# Nanobody mutations at the surface of an Oceanospirillales toxin

## The target and its site

The target was a toxin from an Oceanospirillales bacterium, possibly a single domain of a larger protein. The site comprised a strand near the N-terminus and neighbouring helical surfaces. The binder was a 126-residue nanobody. All structures and outcomes described here were predicted by modelling, and none was checked by experiment.

Target sequence: MPSFKPIRIADPATRDLQAIAEYTASEWGVKQKESYLNLIKQSFKSLSRSGNIGKKRDEIASELYSYSVKKHVVFFRETKKEFLIIRVLHTRMDMEKQF

Starting nanobody: QVQLVESGGGLVQAGDSLRLSCAASGRTSSLLLRAWFRQAPGKEREFVAAIDWLTDTTYYADSVRGRFTISKDNAKNTVNLRMNSLKSEDTAIYYCAASSTLFLNNTRSEEEYDYWGQGTQVTVSS

The two are predicted to dock like this:
Amino acid sequence: MPSFKPIRIADPATRDLQAIAEYTASEWGVKQKESYLNLIKQSFKSLSRSGNIGKKRDEIASELYSYSVKKHVVFFRETKKEFLIIRVLHTRMDMEKQF
Amino acid sequence: QVQLVESGGGLVQAGDSLRLSCAASGRTSSLLLRAWFRQAPGKEREFVAAIDWLTDTTYYADSVRGRFTISKDNAKNTVNLRMNSLKSEDTAIYYCAASSTLFLNNTRSEEEYDYWGQGTQVTVSS
Repeated sequence: MPSFKPIRIADPATRDLQAIAEYTASEWGVKQKESYLNLIKQSFKSLSRSGNIGKKRDEIASELYSYSVKKHVVFFRETKKEFLIIRVLHTRMDMEKQF
Repeated sequence: QVQLVESGGGLVQAGDSLRLSCAASGRTSSLLLRAWFRQAPGKEREFVAAIDWLTDTTYYADSVRGRFTISKDNAKNTVNLRMNSLKSEDTAIYYCAASSTLFLNNTRSEEEYDYWGQGTQVTVSS
């Protein structure tokens, strides 16, 4: 079987995910948090395995891509060695100010 | 720089309970998979339990399922292992481990874990 690149989570993205987890648990409970965070994590897996299904975001930064998952947008880059999740931001945010 | 420090080991009787703790310090924000392994005398280190820090999903070796419970204390940045109904075959050095790589092929494989504690001894006398 082909070996897929490791998926790395940048420190800001980890903080984004922790905030999403806390907010979702607070508003909707632990089961909804688990469900929603697993949905986001599965999108990372799909992106790393499917290749090139994200939107190119050169207006924000070179080689940056985004992919929408429900209320959030996943920002990522892929290098030769890894698939890197850069940020996970709410759809209503001003994306350029977050970088 | 990450440090993992285990505590809570000791000598207990078969059937007793014991709680191990592993505090993480340093740059730990990317350590989203935390686990316990153990090594009995003369044996290879083996997987015991793991927890996904983000989703709270837990994983257990068959030999401990139903007896051991892994949990997290996010405020203290600590992963815990509650061990109930201890048996003599649970005697081992217990190691805390953490991974900076998410969604690896085998959560139970020790080579998936980047950081390790020094271990704490658990001895179960019959």

Residues are numbered sequentially along each chain, not by an antibody scheme. Each step mutated the baseline, meaning the best nanobody up to that point.

In the starting model, CDR1 met the toxin's Asp11 through Arg27 and Ser29, and its Thr14 through Leu32. In CDR2, Asp52 and Asp56 formed salt bridges with toxin Lys41 and Lys33, respectively, while Leu54 lay against toxin Leu17 and Leu37, and Thr55 against Leu37. In CDR3, Ser100 hydrogen-bonded to toxin Arg8, Leu102 rested on toxin Lys41, and Phe103 covered toxin Ile7, Lys41 and Phe44.

## Polar and nonpolar contacts across the three loops

Step 1, Ser29Phe in CDR1, left predicted binding essentially unchanged. The serine had hydrogen-bonded to toxin Asp11, whereas the ring lay against Asp11 and Thr14. The added packing may have roughly offset the lost bond. The baseline kept its serine.

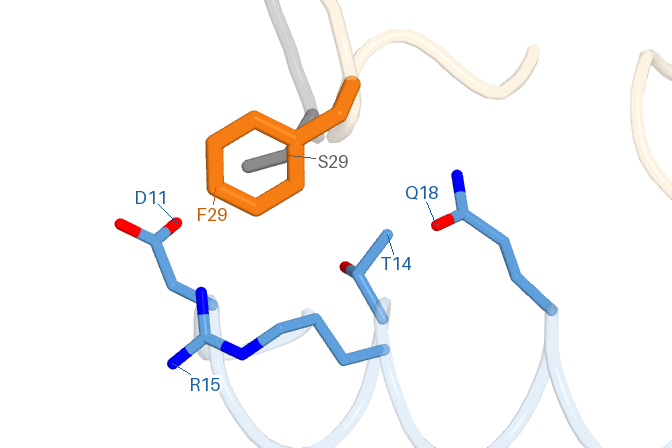
Ser29Phe near toxin Asp11, Thr14, Arg15 and Gln18, with the old side chain in gray, the new one in orange and toxin residues in blue. Only one of the repeated predictions is pictured each time, with dashes for its possible hydrogen bonds; the text counts only contacts that most of the models share.

Step 2 introduced Phe103Arg in CDR3, and predicted binding was reduced. Phenylalanine had covered toxin Ile7, Lys41 and Phe44, but the arginine variant could not be placed reliably. A positive charge was probably a poor match for nonpolar side chains bordered by a lysine. The mutation was dropped.

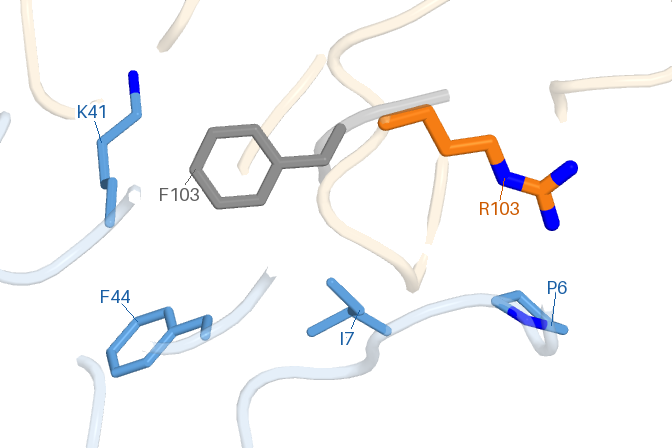
Phe103Arg with toxin Pro6, Ile7, Lys41 and Phe44.

In step 3, Asp52Glu in CDR2 and Ser100Glu in CDR3 together reduced predicted binding and were discarded. The original residues had formed a salt bridge with toxin Lys41 and a hydrogen bond with toxin Arg8, respectively. Glutamate complements both partners in charge, so its greater length may have been the difficulty. The pose was uncertain, however, and neither mutation could be singled out.

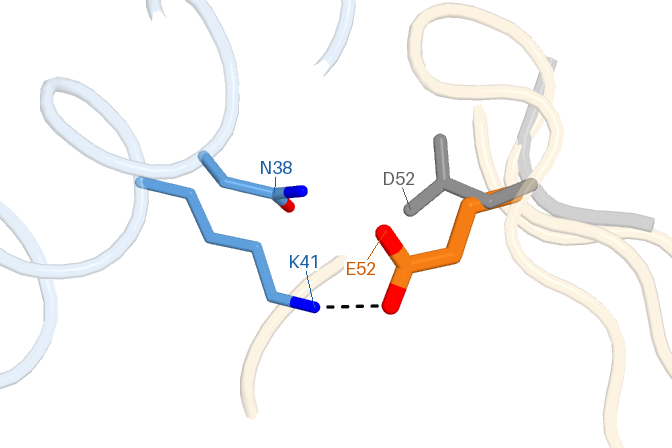
Asp52Glu beside toxin Asn38 and Lys41.

Step 4 combined Asp52Arg in CDR2 with Thr101Ser and Asp114Asn in CDR3. Predicted binding was reduced, and the baseline stood. Thr101 had only grazed toxin Pro6, Ile7 and Arg8, and Asp114 had made no consistent contact. Reversing the charge opposite toxin Lys41 was a plausible cause, but it was not isolated, and no dependable pose emerged.

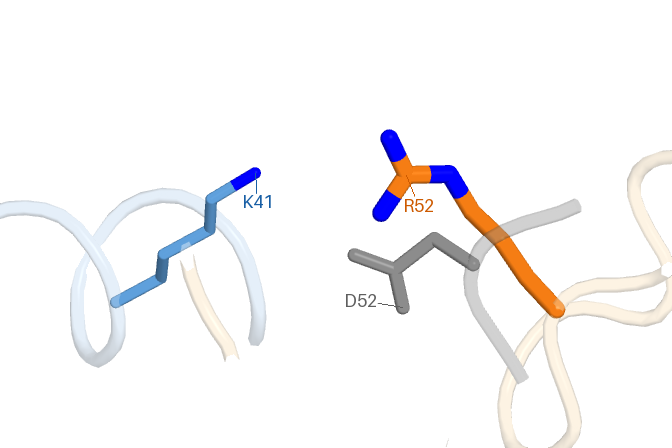
Asp52Arg opposite toxin Lys41.

## The region around toxin Arg8, Ile9 and Thr14

Step 5 made Leu32Tyr in CDR1, Thr55Ala in CDR2 and Leu102Phe in CDR3, which jointly reduced predicted binding. The replaced residues had rested on toxin Thr14, Leu37 and Lys41, respectively. The set enlarged two side chains and trimmed another, and with the pose unresolved, their separate effects could not be read. It was not retained.

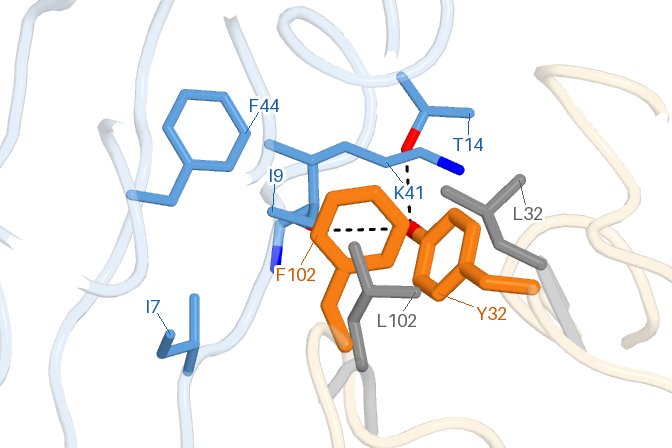
Leu32Tyr and Leu102Phe among toxin Ile7, Ile9, Thr14, Lys41 and Phe44.

With Leu32Gly alone, in step 6, predicted binding was also reduced. Glycine removed the side chain that had leaned on toxin Thr14, and the model no longer settled on a pose. Lost packing or a more flexible CDR1 could have been responsible. Leucine stayed in the baseline.

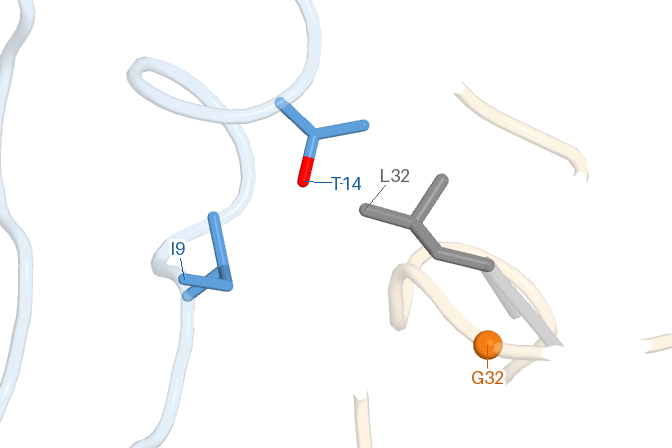
Leu32Gly near toxin Ile9 and Thr14.

Step 7, Ser100Asp, made no appreciable difference to predicted binding and was not adopted. Aspartate could in principle replace the serine's hydrogen bond to toxin Arg8 with a salt bridge, but the pose was too uncertain to show one. A negative charge here appeared tolerable without offering an advantage.

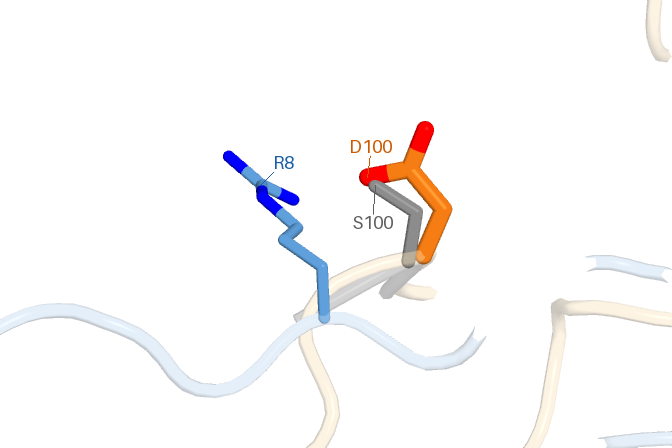
Ser100Asp beside toxin Arg8, with the variant overlaid on the earlier design's pose.

Step 8 applied Leu32Tyr by itself, and predicted binding was greatly improved. Where leucine had touched toxin Thr14, tyrosine lay against Ile9 and hydrogen-bonded to its backbone. The pose shifted, bringing nanobody Leu54 onto toxin Ile9, Asp56 against toxin Lys33, and Thr57 into a hydrogen bond with toxin Asn38. A ring tipped with a hydroxyl probably suited this mix of nonpolar surface and exposed backbone. The contrast with step 5 suggested that the accompanying mutations had masked the benefit there. This variant became the baseline.

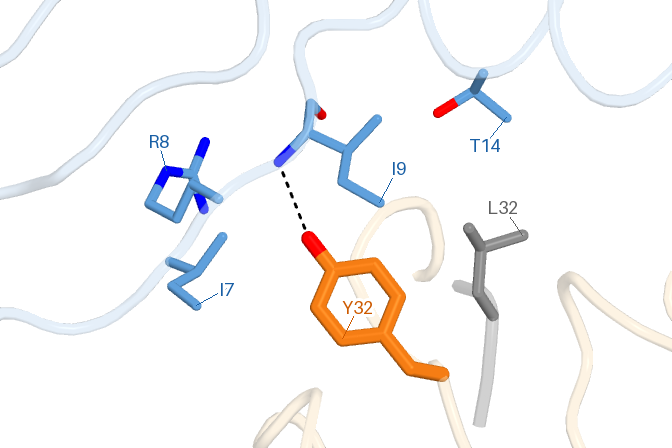
Leu32Tyr with toxin Ile7, Arg8, Ile9 and Thr14.

## The Lys41 surface and the CDR1 contacts

Step 9 brought together Thr55Trp, Leu102Trp and Phe103Asp. Predicted binding was sharply reduced, and the set was rejected. In the baseline, Thr55 had lain against toxin Leu37, Asn38 and Lys41, Leu102 against toxin Ile7, Ile9 and Lys41, and Phe103 against toxin Ile7, Lys41 and Lys45. The variant had no reliable pose. Crowding by the tryptophans or a charge on nonpolar surface could each have contributed.

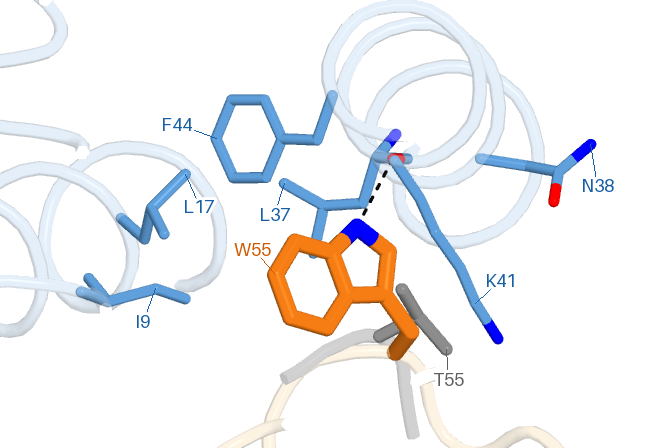
Thr55Trp with toxin Ile9, Leu17, Leu37, Asn38, Lys41 and Phe44.

Leu33Ile in CDR1, step 10, improved predicted binding and was carried forward. The leucine had made no persistent contact, and isoleucine only brushed toxin Lys41, while nanobody Phe103 gained a contact with toxin Gln42. These small differences did not clearly explain the result, although the branched side chain may have altered how the loops sat.

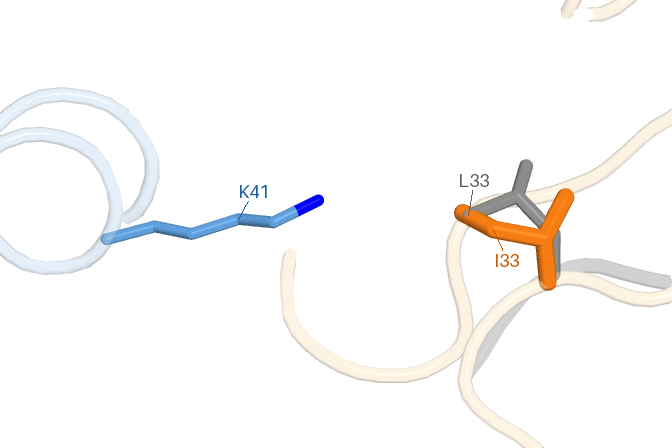
Leu33Ile near toxin Lys41.

In step 11, Tyr32His greatly reduced predicted binding. Histidine still touched toxin Ile9 but lacked the hydrogen bond to its backbone, and new contacts from nanobody Leu54 to toxin Leu17 and Lys41 did not compensate. The shorter side chain probably could not reach as far as the tyrosine hydroxyl. Tyrosine was retained.

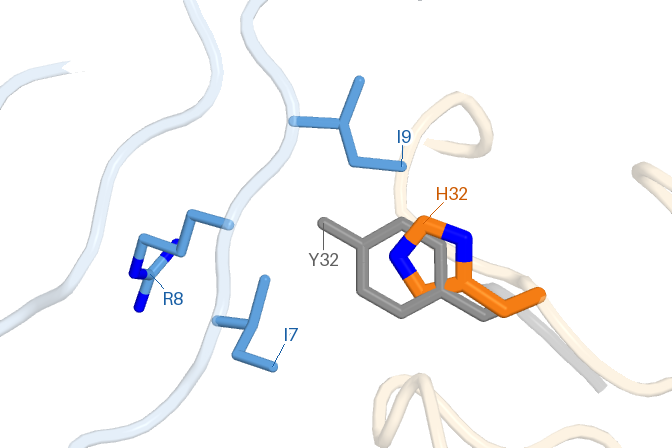
Tyr32His alongside toxin Ile7, Arg8 and Ile9.

Predicted binding was reduced by Ser29Ile in step 12, and the baseline was kept. Serine had by then only skimmed toxin Asp11. Isoleucine packed against Asp11 and Thr14, and nanobody Arg27 regained its salt bridge with Asp11. Elsewhere, nanobody Tyr32 lost its bond to the toxin backbone, Thr55 left toxin Lys41, and Leu102 left toxin Ile7. Framework Lys72 also approached the like-charged toxin Lys33. These wider changes may have outweighed the local gain.

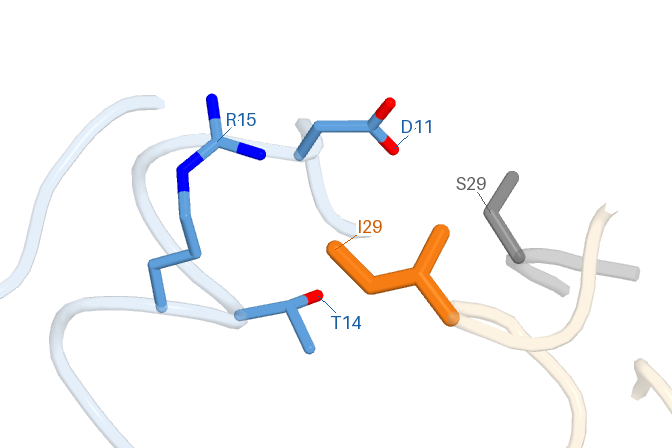
Ser29Ile with toxin Asp11, Thr14 and Arg15.

Step 13, Tyr32Trp, left predicted binding much reduced and was discarded. Tryptophan covered toxin Ile9 and Thr14 but did not make the backbone hydrogen bond. Nanobody Leu54 gained toxin Leu17 and Leu37, Leu102 exchanged toxin Ile7 for Phe44, and Thr55 lost toxin Lys41. Taken with the leucine, glycine and histidine variants, this suggested that position 32 needed tyrosine's particular shape and hydroxyl more than bulk or aromaticity alone.

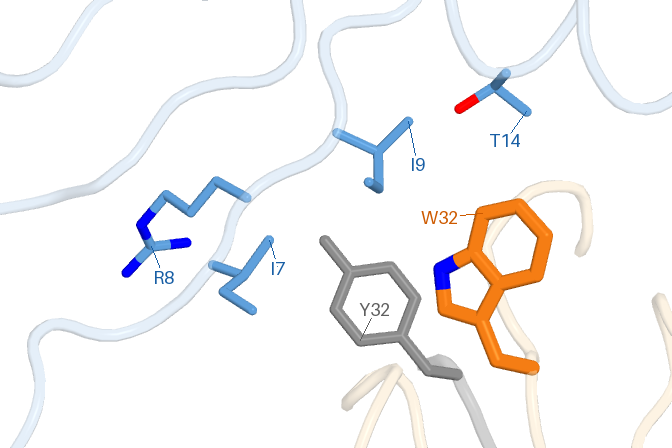
Tyr32Trp against toxin Ile7, Arg8, Ile9 and Thr14.

## The nonpolar patch between strand and helices

Step 14 paired Ser29Ile with Leu102Trp, and predicted binding was strongly improved, giving a new baseline. Ile29 lay across toxin Asp11, Thr14 and Arg15, where serine had hardly made contact. Leu102 had touched toxin Ile7, Ile9 and Lys41, whereas tryptophan spanned Ile9, Leu17, Lys41 and Phe44 and kept the hydrogen bond from its backbone to Lys41. Nanobody Arg27 regained its salt bridge with toxin Asp11, and Tyr32 moved its hydrogen bond from the Ile9 backbone to toxin Thr14, against which it also packed. Nanobody Thr55 and Phe103 lost touch with toxin Lys41 and Gln42, respectively.

Because Ser29Ile alone had been unfavorable on the same baseline, the difference pointed to Trp102, whose broad ring probably filled the nonpolar patch better than leucine. Whether Ile29 helped in its presence remained unknown.

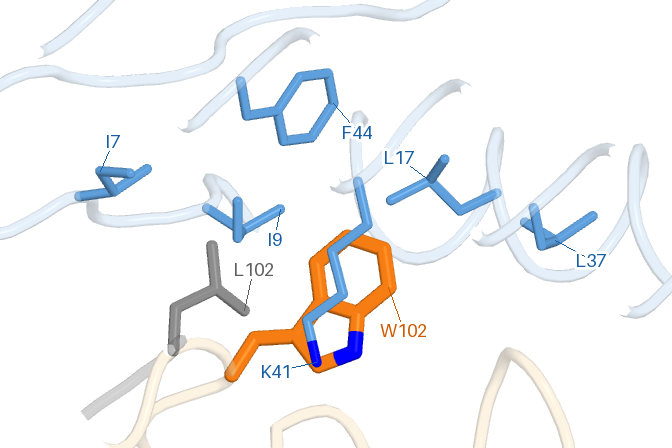
Leu102Trp among toxin Ile7, Ile9, Leu17, Leu37, Lys41 and Phe44.

After Ile33Val in step 15, predicted binding was about the same. The shorter valine gave up isoleucine's marginal contact with toxin Lys41, which suggested that this contact mattered little. Isoleucine remained in place.

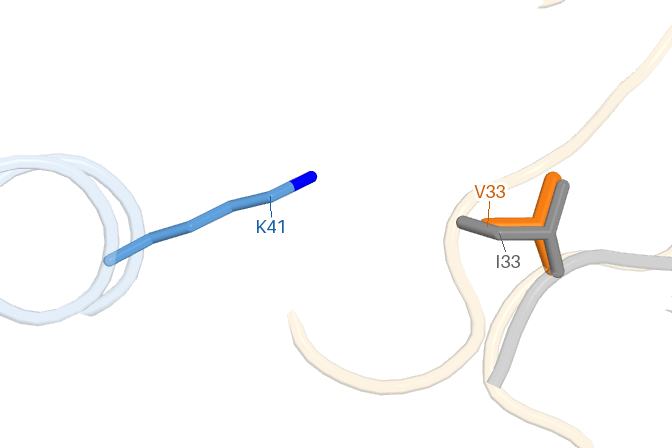
Ile33Val near toxin Lys41.

Step 16 combined Thr55Ser, Thr101Tyr and Phe103Val. Predicted binding was improved, and all three entered the baseline. Thr55 had packed against toxin Leu37 and Asn38, whereas serine only lightly touched these and toxin Lys33 and Glu34. Tyr101 lay along toxin Pro6, Ile7 and Arg8, where threonine had lacked a stable contact. Val103 kept phenylalanine's contacts with toxin Ile7, Phe44 and Lys45 but not Lys41, and nanobody Trp102 additionally reached toxin Leu37 and Ile40. Better coverage of the strand and more room for the tryptophan were both plausible, but no mutation was isolated.

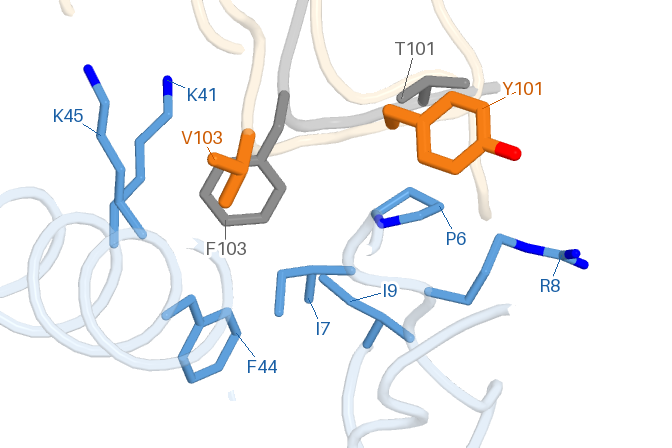
Thr101Tyr and Phe103Val with toxin Pro6, Ile7, Arg8, Ile9, Lys41, Phe44 and Lys45.

Val103Asp, in step 17, reduced predicted binding severely and was rejected. Aspartate formed a salt bridge with toxin Lys45 but abandoned Ile7 and Phe44. Nanobody Tyr101 also lost toxin Ile7, while Ser55 gained packing on toxin Leu37. An exposed ion pair was probably a poor exchange for nonpolar contact. Together with steps 2 and 9, this indicated that charge of either sign was unsuitable at position 103.

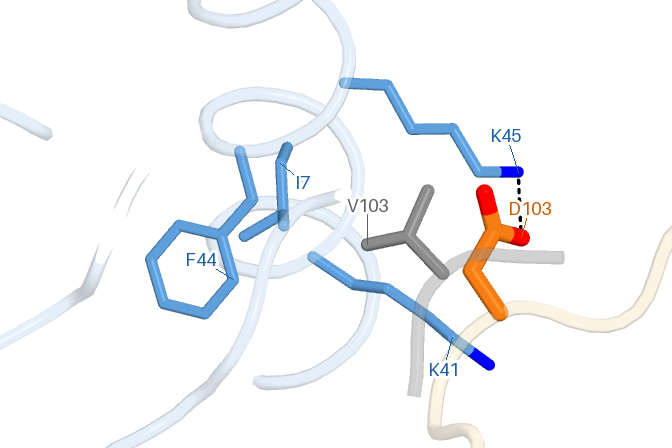
Val103Asp with toxin Ile7, Lys41, Phe44 and Lys45.

## The CDR2 and CDR3 margins

Step 18 made Leu54Ile and Leu104Gln, with predicted binding effectively unchanged. Position 54 kept toxin Leu17 and traded Gln18 for Leu37, which nanobody Ser55 also contacted. Gln104, like leucine, only grazed toxin Lys45. Nanobody Thr57 lost a hydrogen bond to toxin Glu34 and Tyr101 lost toxin Ile7, but Lys72 moved away from toxin Lys33. Gains and losses may have balanced, and neither mutation was kept.

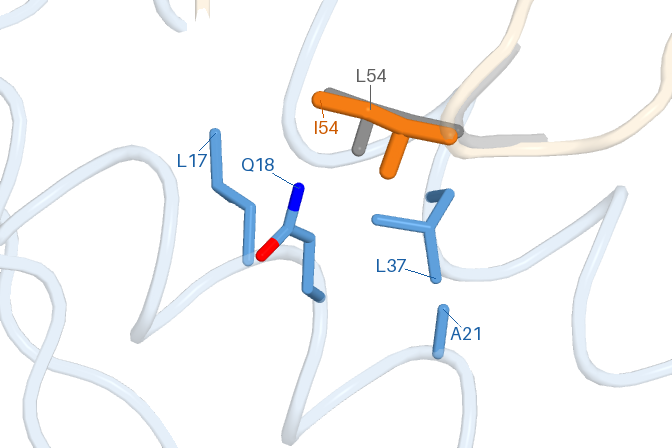
Leu54Ile near toxin Leu17, Gln18, Ala21 and Leu37.

Step 19, Leu104Val, likewise left predicted binding unchanged, so the baseline stood. Both side chains made only glancing contact with toxin Lys45, and nanobody Leu54 and Tyr101 lost toxin Gln18 and Ile7, respectively, without evident cost. Position 104 seemed too peripheral for these substitutions to matter.

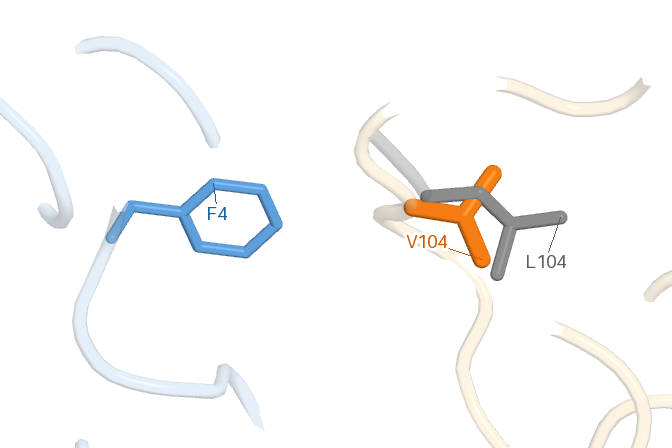
Leu104Val shown with toxin Phe4.

## The resulting interface

The best design overall was that of step 16, carrying Ser29Ile, Leu32Tyr, Leu33Ile, Thr55Ser, Thr101Tyr, Leu102Trp and Phe103Val. Its predicted binding was greatly improved over the start, and its interface was modelled with confidence.

Final nanobody: QVQLVESGGGLVQAGDSLRLSCAASGRTISLYIRAWFRQAPGKEREFVAAIDWLSDTTYYADSVRGRFTISKDNAKNTVNLRMNSLKSEDTAIYYCAASSYWVLNNTRSEEEYDYWGQGTQVTVSS

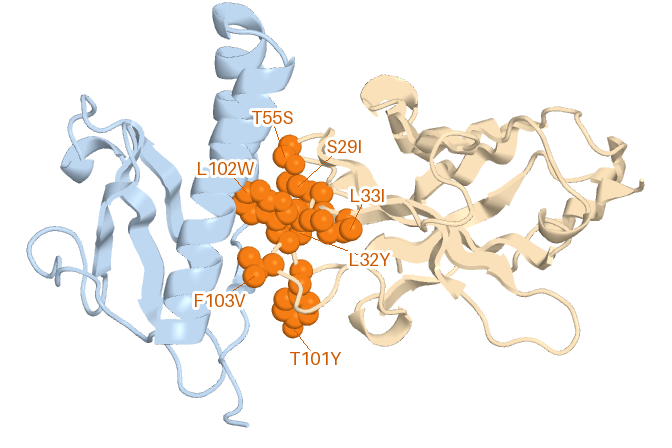
The whole final complex, with the toxin in pale blue, the nanobody in pale orange and side chains that differ from the start as orange spheres.

The predictions favored a nonpolar CDR3 core. Nanobody position 102 was best served by tryptophan, covering toxin Ile9, Leu17, Leu37, Ile40, Lys41 and Phe44. Position 103 called for a nonpolar side chain, such as valine or phenylalanine, against toxin Ile7 and Phe44. Tyr101 extended the contact along toxin Pro6 to Arg8, although its individual value was not established. In CDR1, the models specifically favored tyrosine at position 32, where it packed on toxin Ile9 and hydrogen-bonded to either that residue's backbone or Thr14. Isoleucine or valine suited position 33, while Ile29 was part of an improvement only alongside Trp102.

Around this core, the favored design kept nanobody Leu54 on toxin Leu17 and Gln18, and Thr57 hydrogen-bonded to toxin Glu34 and Asn38. It also kept salt bridges from nanobody Arg27, Asp52 and Asp56 to toxin Asp11, Lys41 and Lys33, respectively. The predictions argued against charge at position 103 and against glycine, histidine or tryptophan at position 32. Less firmly, since it was only changed in combination, they argued against replacing Asp52.